The starting design is a 121-residue nanobody directed at an archaeal ArsR family transcriptional regulator.

Target sequence: MSKIWSLRPMSLSIVEILEKKGPMTDIDLLKDLRSNFGEVSFRELNRELMKLELAGILRVSRLTKGKRQVELTGKKSIIN

Starting nanobody: EVQLVESGGGVVQPGGSLRLSCAASGFTFSSYSMSWVRQAPGKGPEWVSWISIKGNIIFYADSVKGRFTISRDNSKNTLYLQMNSLRPEDTALYYCARDNVDSGPDGYDYSSQGTLVTVSS

Predicted structure:
Amino acid sequence: MSKIWSLRPMSLSIVEILEKKGPMTDIDLLKDLRSNFGEVSFRELNRELMKLELAGILRVSRLTKGKRQVELTGKKSIIN
Amino acid sequence: EVQLVESGGGVVQPGGSLRLSCAASGFTFSSYSMSWVRQAPGKGPEWVSWISIKGNIIFYADSVKGRFTISRDNSKNTLYLQMNSLRPEDTALYYCARDNVDSGPDGYDYSSQGTLVTVSS
């Protein structure tokens, strides 16, 4: 019997973290994802953030050089 | 004590529909995101769908997208799964789960015991 479940998509975990903790930097979000999923790259994170932003679920805004803030828009969305 | 009690399972022919309900008690239902999970005979558990705390963000597994609809009624402490266009491969034990982002890779900390859905000719 396998102990491995069909994993939930990373996009779902991003939304869960933001709903619980509020707006955060992409660097802090990556840290939280790594604690749950192990090795996660910025490339993977950026791909998922782009999907969610295009769906209107979150917005990414520039804070300072090299840092970005991620936050939920509060809009109603159905993904996949 | 946290309790999740599901109902609505049964036997249905392919193409049929069922509506599952999950009644929650012993915790503040409106403060938790919720999932449906299923386990087919001889297989590991499979995540099916997720709904956010506010109910405004919803995810589906690819295998059920377009056929299943998750919803919640926070005033009744109840989670729902409307299952349409059922197929034999949807046959499984279905259970609801309370999500907790701090609960590791699975992301939930309590689940119901499950209700059997059988799809066969």

All structures and outcomes here are computed predictions, not laboratory measurements. Residues are numbered sequentially along each chain, without an antibody numbering scheme.

The nanobody lays W47, W50 and F59 against the target's helix around L12. Its residues 56 to 58 pair backbone to backbone with the target's tail, while its long third loop reaches the target's W5, R8, E16 and K20. Each candidate below edits the best design so far, called the parent sequence.

## Candidate 1: position 53

The edit is I to V at position 53, where isoleucine rests against the target's E19 and makes a backbone hydrogen bond to it. The binder is predicted to end up binding about as well as before. Valine keeps both contacts, so the extra carbon seems dispensable. The parent sequence stands.

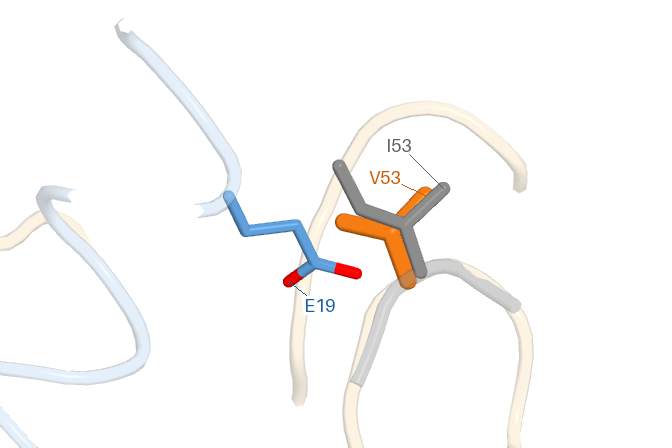
I to V at position 53 beside the target's E19, with the old side chain gray, the new one orange and target residues blue. Dashes in these pictures mark polar contacts in a single prediction; only those that persist from model to model count as bonds in the text.

## Candidate 2: positions 106 and 108

D to Y at position 106 comes with Y to F at position 108. Both original residues lean on the target's W5. This variant's predicted engagement with the target remains steady. Y106 meets the target's W5 and L7, but the binder's F108 and V37 lose hold of W5, perhaps an even trade. Neither edit is kept.

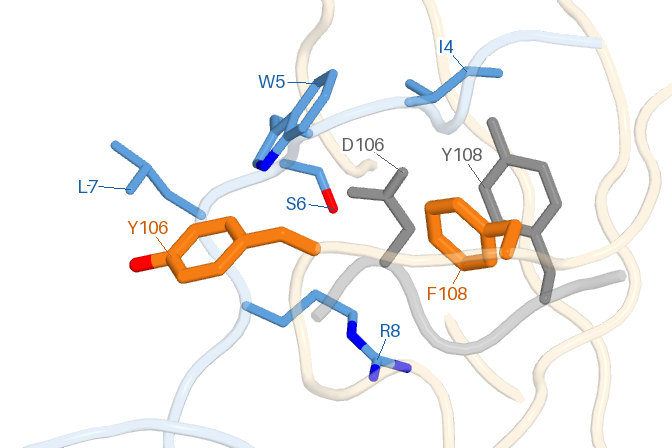
D to Y at position 106 and Y to F at position 108, near the target's W5 and L7.

## Candidate 3: position 52

S to N at position 52 replaces a serine that only grazes the target's E19. The modelled grip is no tighter or looser than before. Asparagine hydrogen-bonds to E19, but the binder's I53 loses its own bond there, which may cancel the gain. Serine stays.

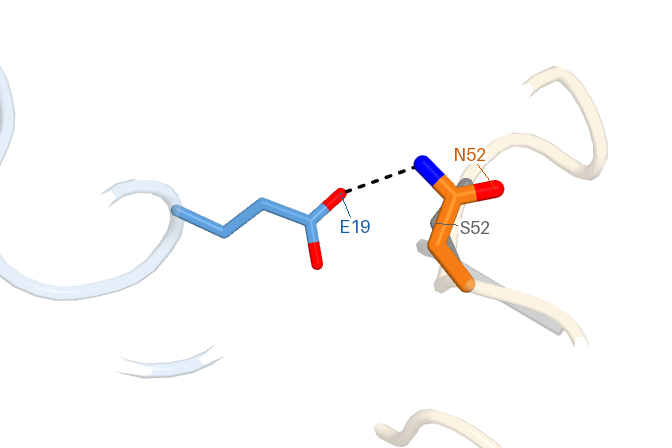
S to N at position 52, beside the target's E19.

## Candidate 4: positions 100 and 102

The edits are N to S at position 100, which brushes the target's K20, and D to N at position 102, which forms a salt bridge with it. Per the model, the pair probably leaves recognition intact. Both new residues sit at the edge of contact and the salt bridge is gone, suggesting it was worth little. The parent sequence is unchanged.

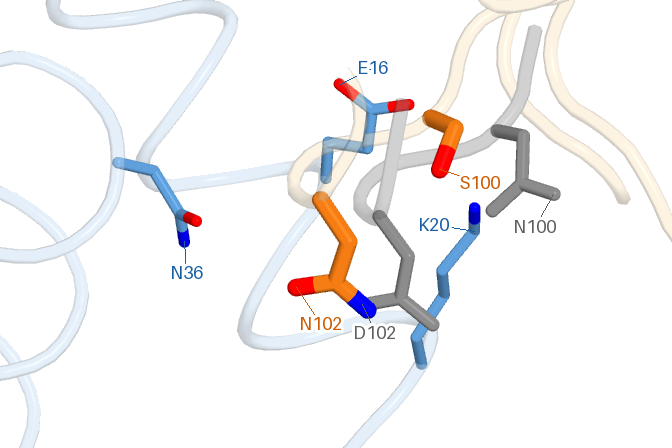
N to S at position 100 and D to N at position 102, near the target's E16, K20 and N36.

## Candidate 5: position 50

W to L at position 50 replaces a tryptophan that covers the target's L12, V15 and E16 and hydrogen-bonds to E16. With this edit, affinity is expected to fall sharply. No reliable bound arrangement emerges, so the new contacts are unknown, but leucine is probably too small to cover this helix face. Tryptophan stays.

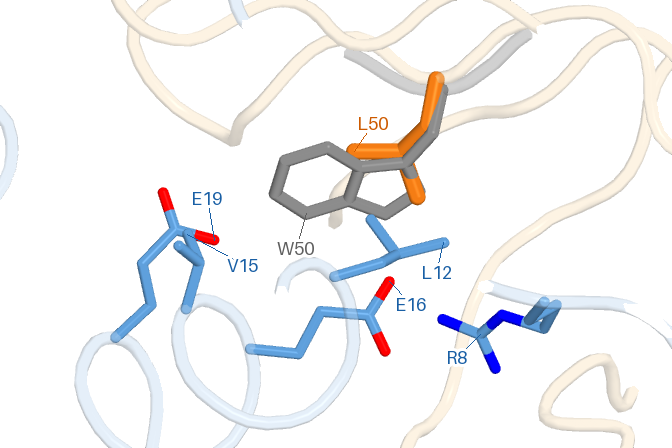
W to L at position 50, with the target's L12, V15 and E16.

## Candidate 6: positions 102 and 107

D to Y at position 102 is paired with G to P at position 107. The aspartate bridges to the target's K20, and the glycine skims its R8 and E16. The binder is predicted to end up binding better.

Y102 lies against the target's I17, K20, K21 and D32 and hydrogen-bonds to D32, while P107 rests on the target's R8. The ring plausibly buries more surface and proline may stiffen the loop, though this candidate cannot separate their effects. Both edits enter the parent sequence.

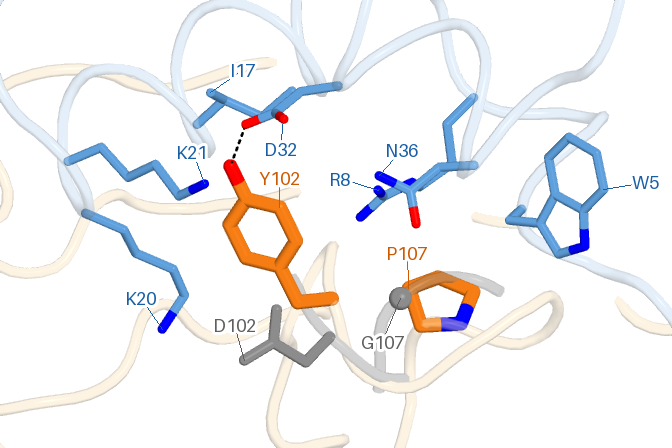
D to Y at position 102 and G to P at position 107, with the target's R8, I17, K20, K21 and D32.

## Candidate 7: positions 59 and 101

F to I at position 59 comes with V to W at position 101. The phenylalanine touches the target's S11, L12, V15 and I79, and the valine its S13, E16 and I17. Predicted engagement fades badly.

Isoleucine gives up the target's S11 and V15. Tryptophan reaches the target's K21 but loses S13 and a backbone bond to E16, and the binder's Y102 loses its hydrogen bond. Lost packing, a crowded loop or both could be responsible. Both edits are dropped.

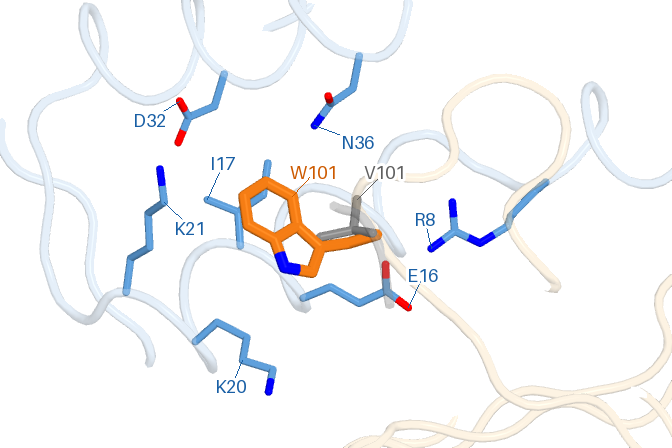
V to W at position 101, near the target's E16, I17 and K21.

## Candidate 8: position 58

I to M at position 58 alters a residue that touches the target's I78 and pairs with the backbone of its S77 and I79. The computed grip is about the same. Methionine preserves all of this, as might be expected where the main chain makes the bonds. Isoleucine stays.

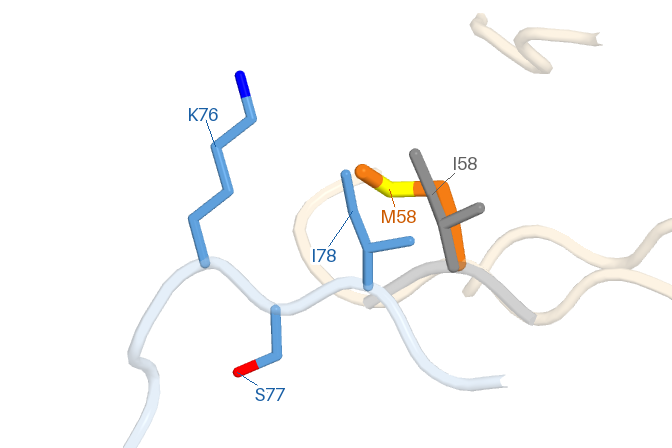
I to M at position 58, along the target's K76, S77 and I78.

## Candidate 9: positions 53 and 106

I to R at position 53 is combined with D to G at position 106. The isoleucine contacts the target's E19, and the aspartate now only grazes its S2 and W5. The model suggests recognition is left intact. Arginine adds a hydrogen bond to E19's backbone but no salt bridge, and glycine makes little contact. The binder's S33 and K54 lose hydrogen bonds, possibly offsetting the gains. Neither edit is kept.

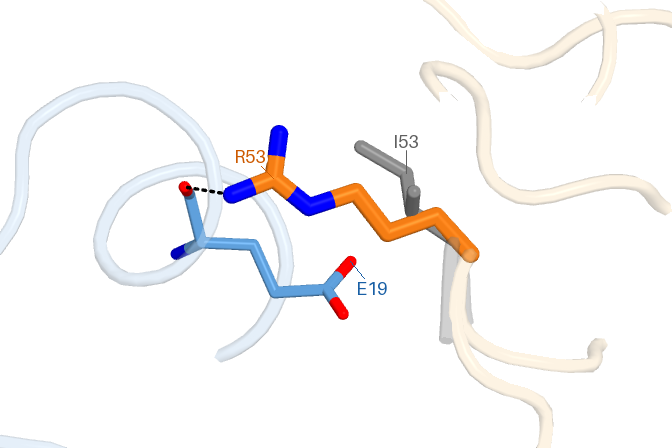
I to R at position 53, beside the target's E19.

## Candidate 10: position 102

Y to N at position 102 replaces the ring lying on the target's I17, K20, K21 and D32. Affinity is predicted to decrease. Asparagine merely brushes the target's N36, and the binder's V101 loses its backbone bond to the helix. This suggests that tyrosine contributes in its own right, and it stays.

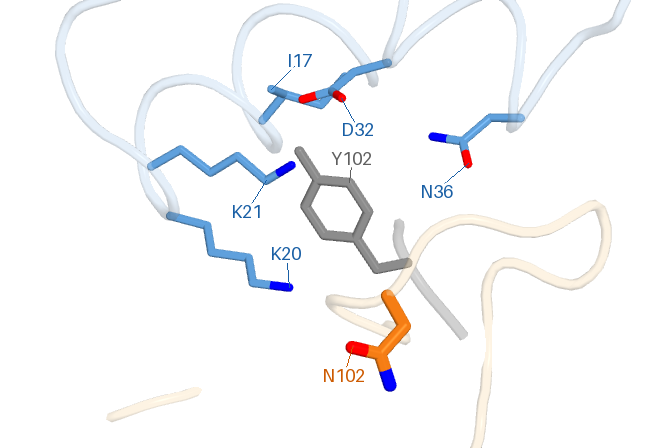
Y to N at position 102, with the target's I17, K20, K21, D32 and N36.

## Candidate 11: position 56

N to S at position 56 shortens a residue that hydrogen-bonds to the backbone of the target's G74, touches its K76 and pairs with its S77. The binder ends up binding worse in the prediction. Serine keeps the latter two contacts but misses G74, probably for lack of reach. Asparagine stays.

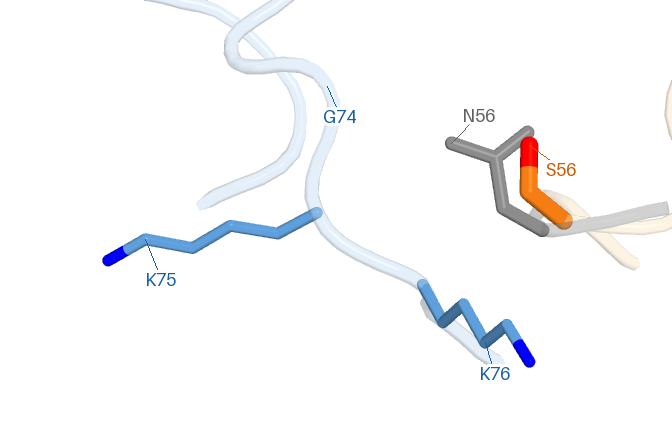
N to S at position 56, beside the target's G74, K75 and K76.

## Candidate 12: position 106

D to M at position 106 replaces an aspartate that hardly reaches the target's S2 and W5. Modelled engagement holds steady. Methionine settles against the target's K3 and W5, but contacts so near the chain's end may be too mobile to matter. The parent sequence stands.

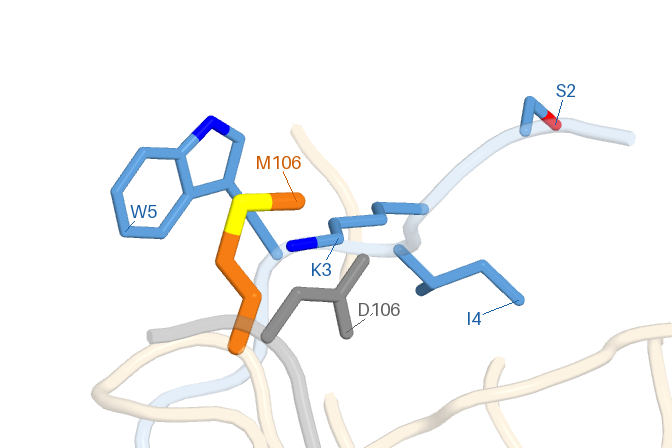
D to M at position 106, near the target's K3 and W5.

## Candidate 13: position 106 again

D to S at position 106 puts a small polar residue in that same spot near the target's S2 and W5. The predicted grip is neither tighter nor looser. Serine touches W5, while the binder's S33 loses its bond to the target's E16. The position appears tolerant of size and charge, and aspartate stays.

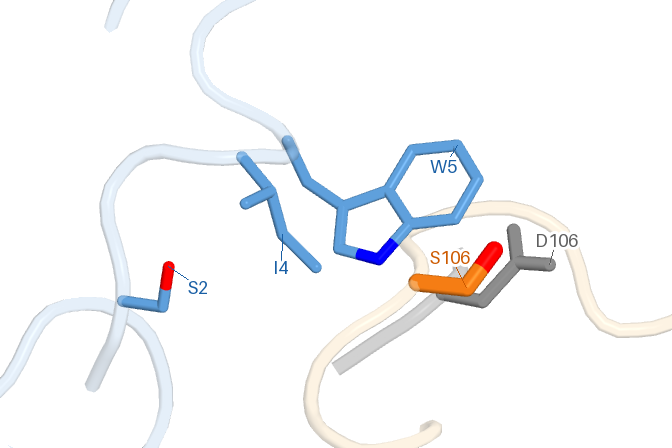
D to S at position 106, near the target's S2, I4 and W5.

## Candidate 14: positions 53 and 99

I to H at position 53, beside the target's E19, comes with D to K at position 99. The aspartate forms a salt bridge with the target's R8 but also sits near its negatively charged E16. Per the model, the pair probably impairs recognition severely.

Histidine adds a hydrogen bond to E19. Lysine lies against E16, the R8 bridge disappears, and several neighboring contacts go too. Since position 53 has tolerated other edits, the charge reversal is the likelier cause, though it is not tested alone. Both are dropped.

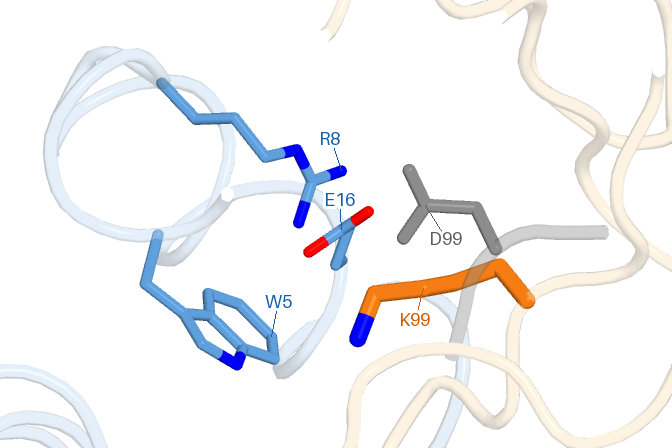
D to K at position 99, with the target's W5, R8 and E16.

## Candidate 15: positions 54 and 102

K to D at position 54 accompanies Y to N at position 102. The lysine makes a backbone bond to the target's E19, and the tyrosine covers its patch around K21 and D32. With these edits, affinity is expected to decrease. Neither new residue holds a lasting contact. Losing tyrosine could explain this alone, leaving the effect at position 54 unclear. The parent sequence stands.

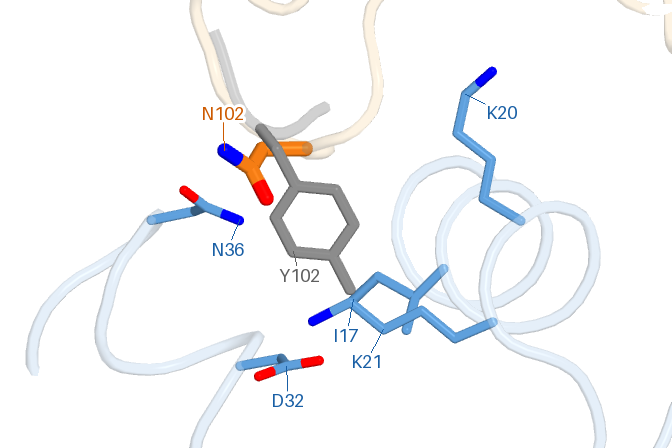
Y to N at position 102, near the target's I17, K20, K21 and D32.

## Candidate 16: position 101

V to F at position 101 enlarges a residue touching the target's S13, E16 and I17. The binder is predicted to end up binding better.

Phenylalanine keeps those contacts and adds the target's W5, D32, N36 and F37, plus a backbone bond to N36. It seems to fill a space between helices that valine leaves partly empty. Tryptophan may have been too bulky here, although that candidate also changed position 59. F101 joins the parent sequence.

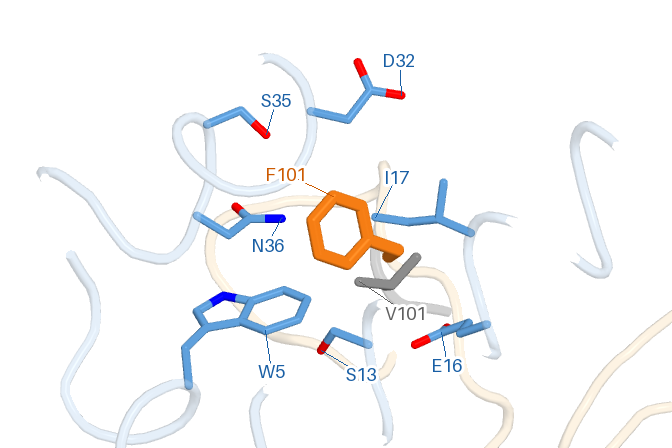
V to F at position 101, among the target's W5, S13, E16, I17, D32 and N36.

## Candidate 17: position 102

Y to S at position 102 replaces a ring that now touches the target's K21 and D32 and hydrogen-bonds to D32. Predicted engagement fades steeply. Serine finds no stable contact, and the binder's F101 loses its hold on the target's D32 and its bond to N36. A hydroxyl apparently needs the ring's reach, and the two aromatics may support each other. Tyrosine stays.

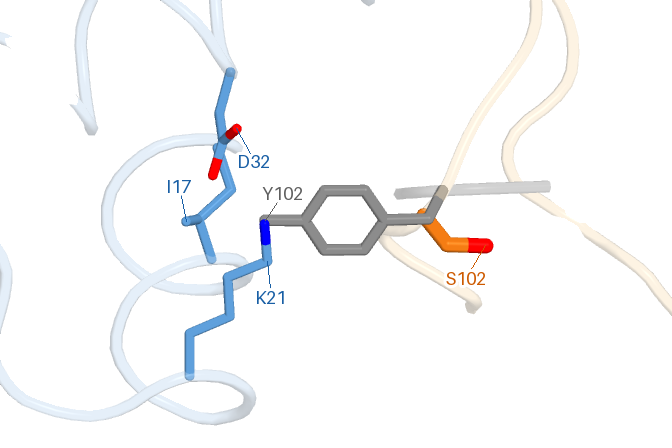
Y to S at position 102, with the target's I17, K21 and D32.

## Candidate 18: positions 59 and 108

F to I at position 59 is paired with Y to S at position 108. The phenylalanine covers the target's S11, L12 and V15, while the tyrosine skims its I4 and R8. The modelled grip is far looser than before, with no dependable complex to inspect. Both candidates carrying I59 fare badly, which points toward the lost phenylalanine without isolating it. Neither edit is kept.

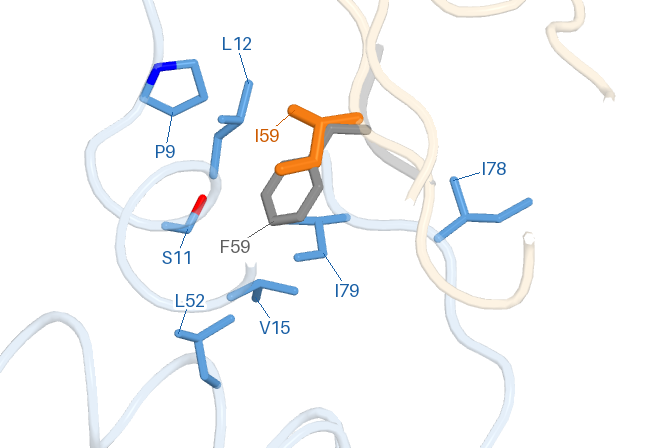
F to I at position 59, with the target's S11, L12 and V15.

## Candidate 19: position 33

S to R at position 33 replaces a serine in light contact with the target's E16 and E19. In the model, recognition is probably much impaired. Arginine touches both and forms a salt bridge with E19, while the binder's K54 loses its backbone bond there. These contacts do not explain so large a drop, though crowding is possible. Serine stays.

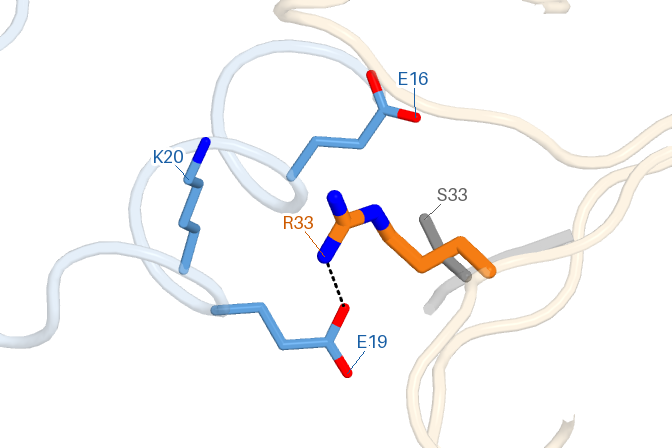
S to R at position 33, near the target's E16, E19 and K20.

## What this target wants

The best design carries V to F at position 101, D to Y at position 102 and G to P at position 107. It is predicted to bind far better than the start, with a confidently modelled interface.

Final sequence: EVQLVESGGGVVQPGGSLRLSCAASGFTFSSYSMSWVRQAPGKGPEWVSWISIKGNIIFYADSVKGRFTISRDNSKNTLYLQMNSLRPEDTALYYCARDNFYSGPDPYDYSSQGTLVTVSS

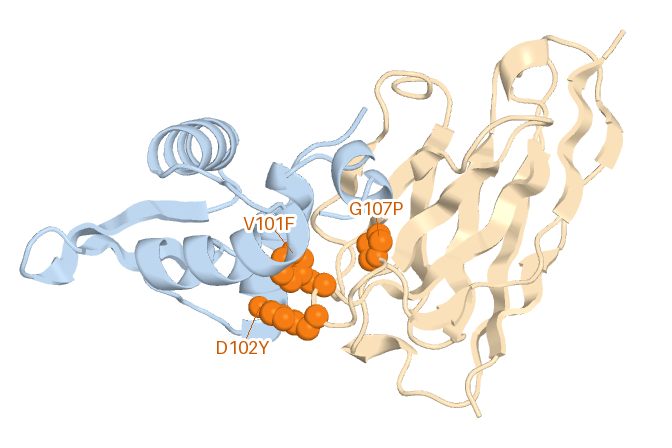
The final complex, with the target pale blue, the binder pale orange and side chains that differ from the start as orange spheres.

The predictions favor two aromatic patches on the binder. W50, and probably F59, cover the target's helix at L12 and V15. F101 and Y102 extend the interface toward the target's D32 and N36. P107 comes along with them, though its own contribution is never isolated.

Among the binder's polar residues, the predictions favor asparagine at 56 to reach the target's backbone, a small residue over arginine at 33, and probably an acid at 99 facing the target's R8. Binder positions 52, 53, 58 and 106 accept substitutions with no clear gain.

The edits to avoid are those that shrink the key aromatics, shorten N56, or put long positive side chains at 33 and probably 99, however inviting the target's nearby glutamates look.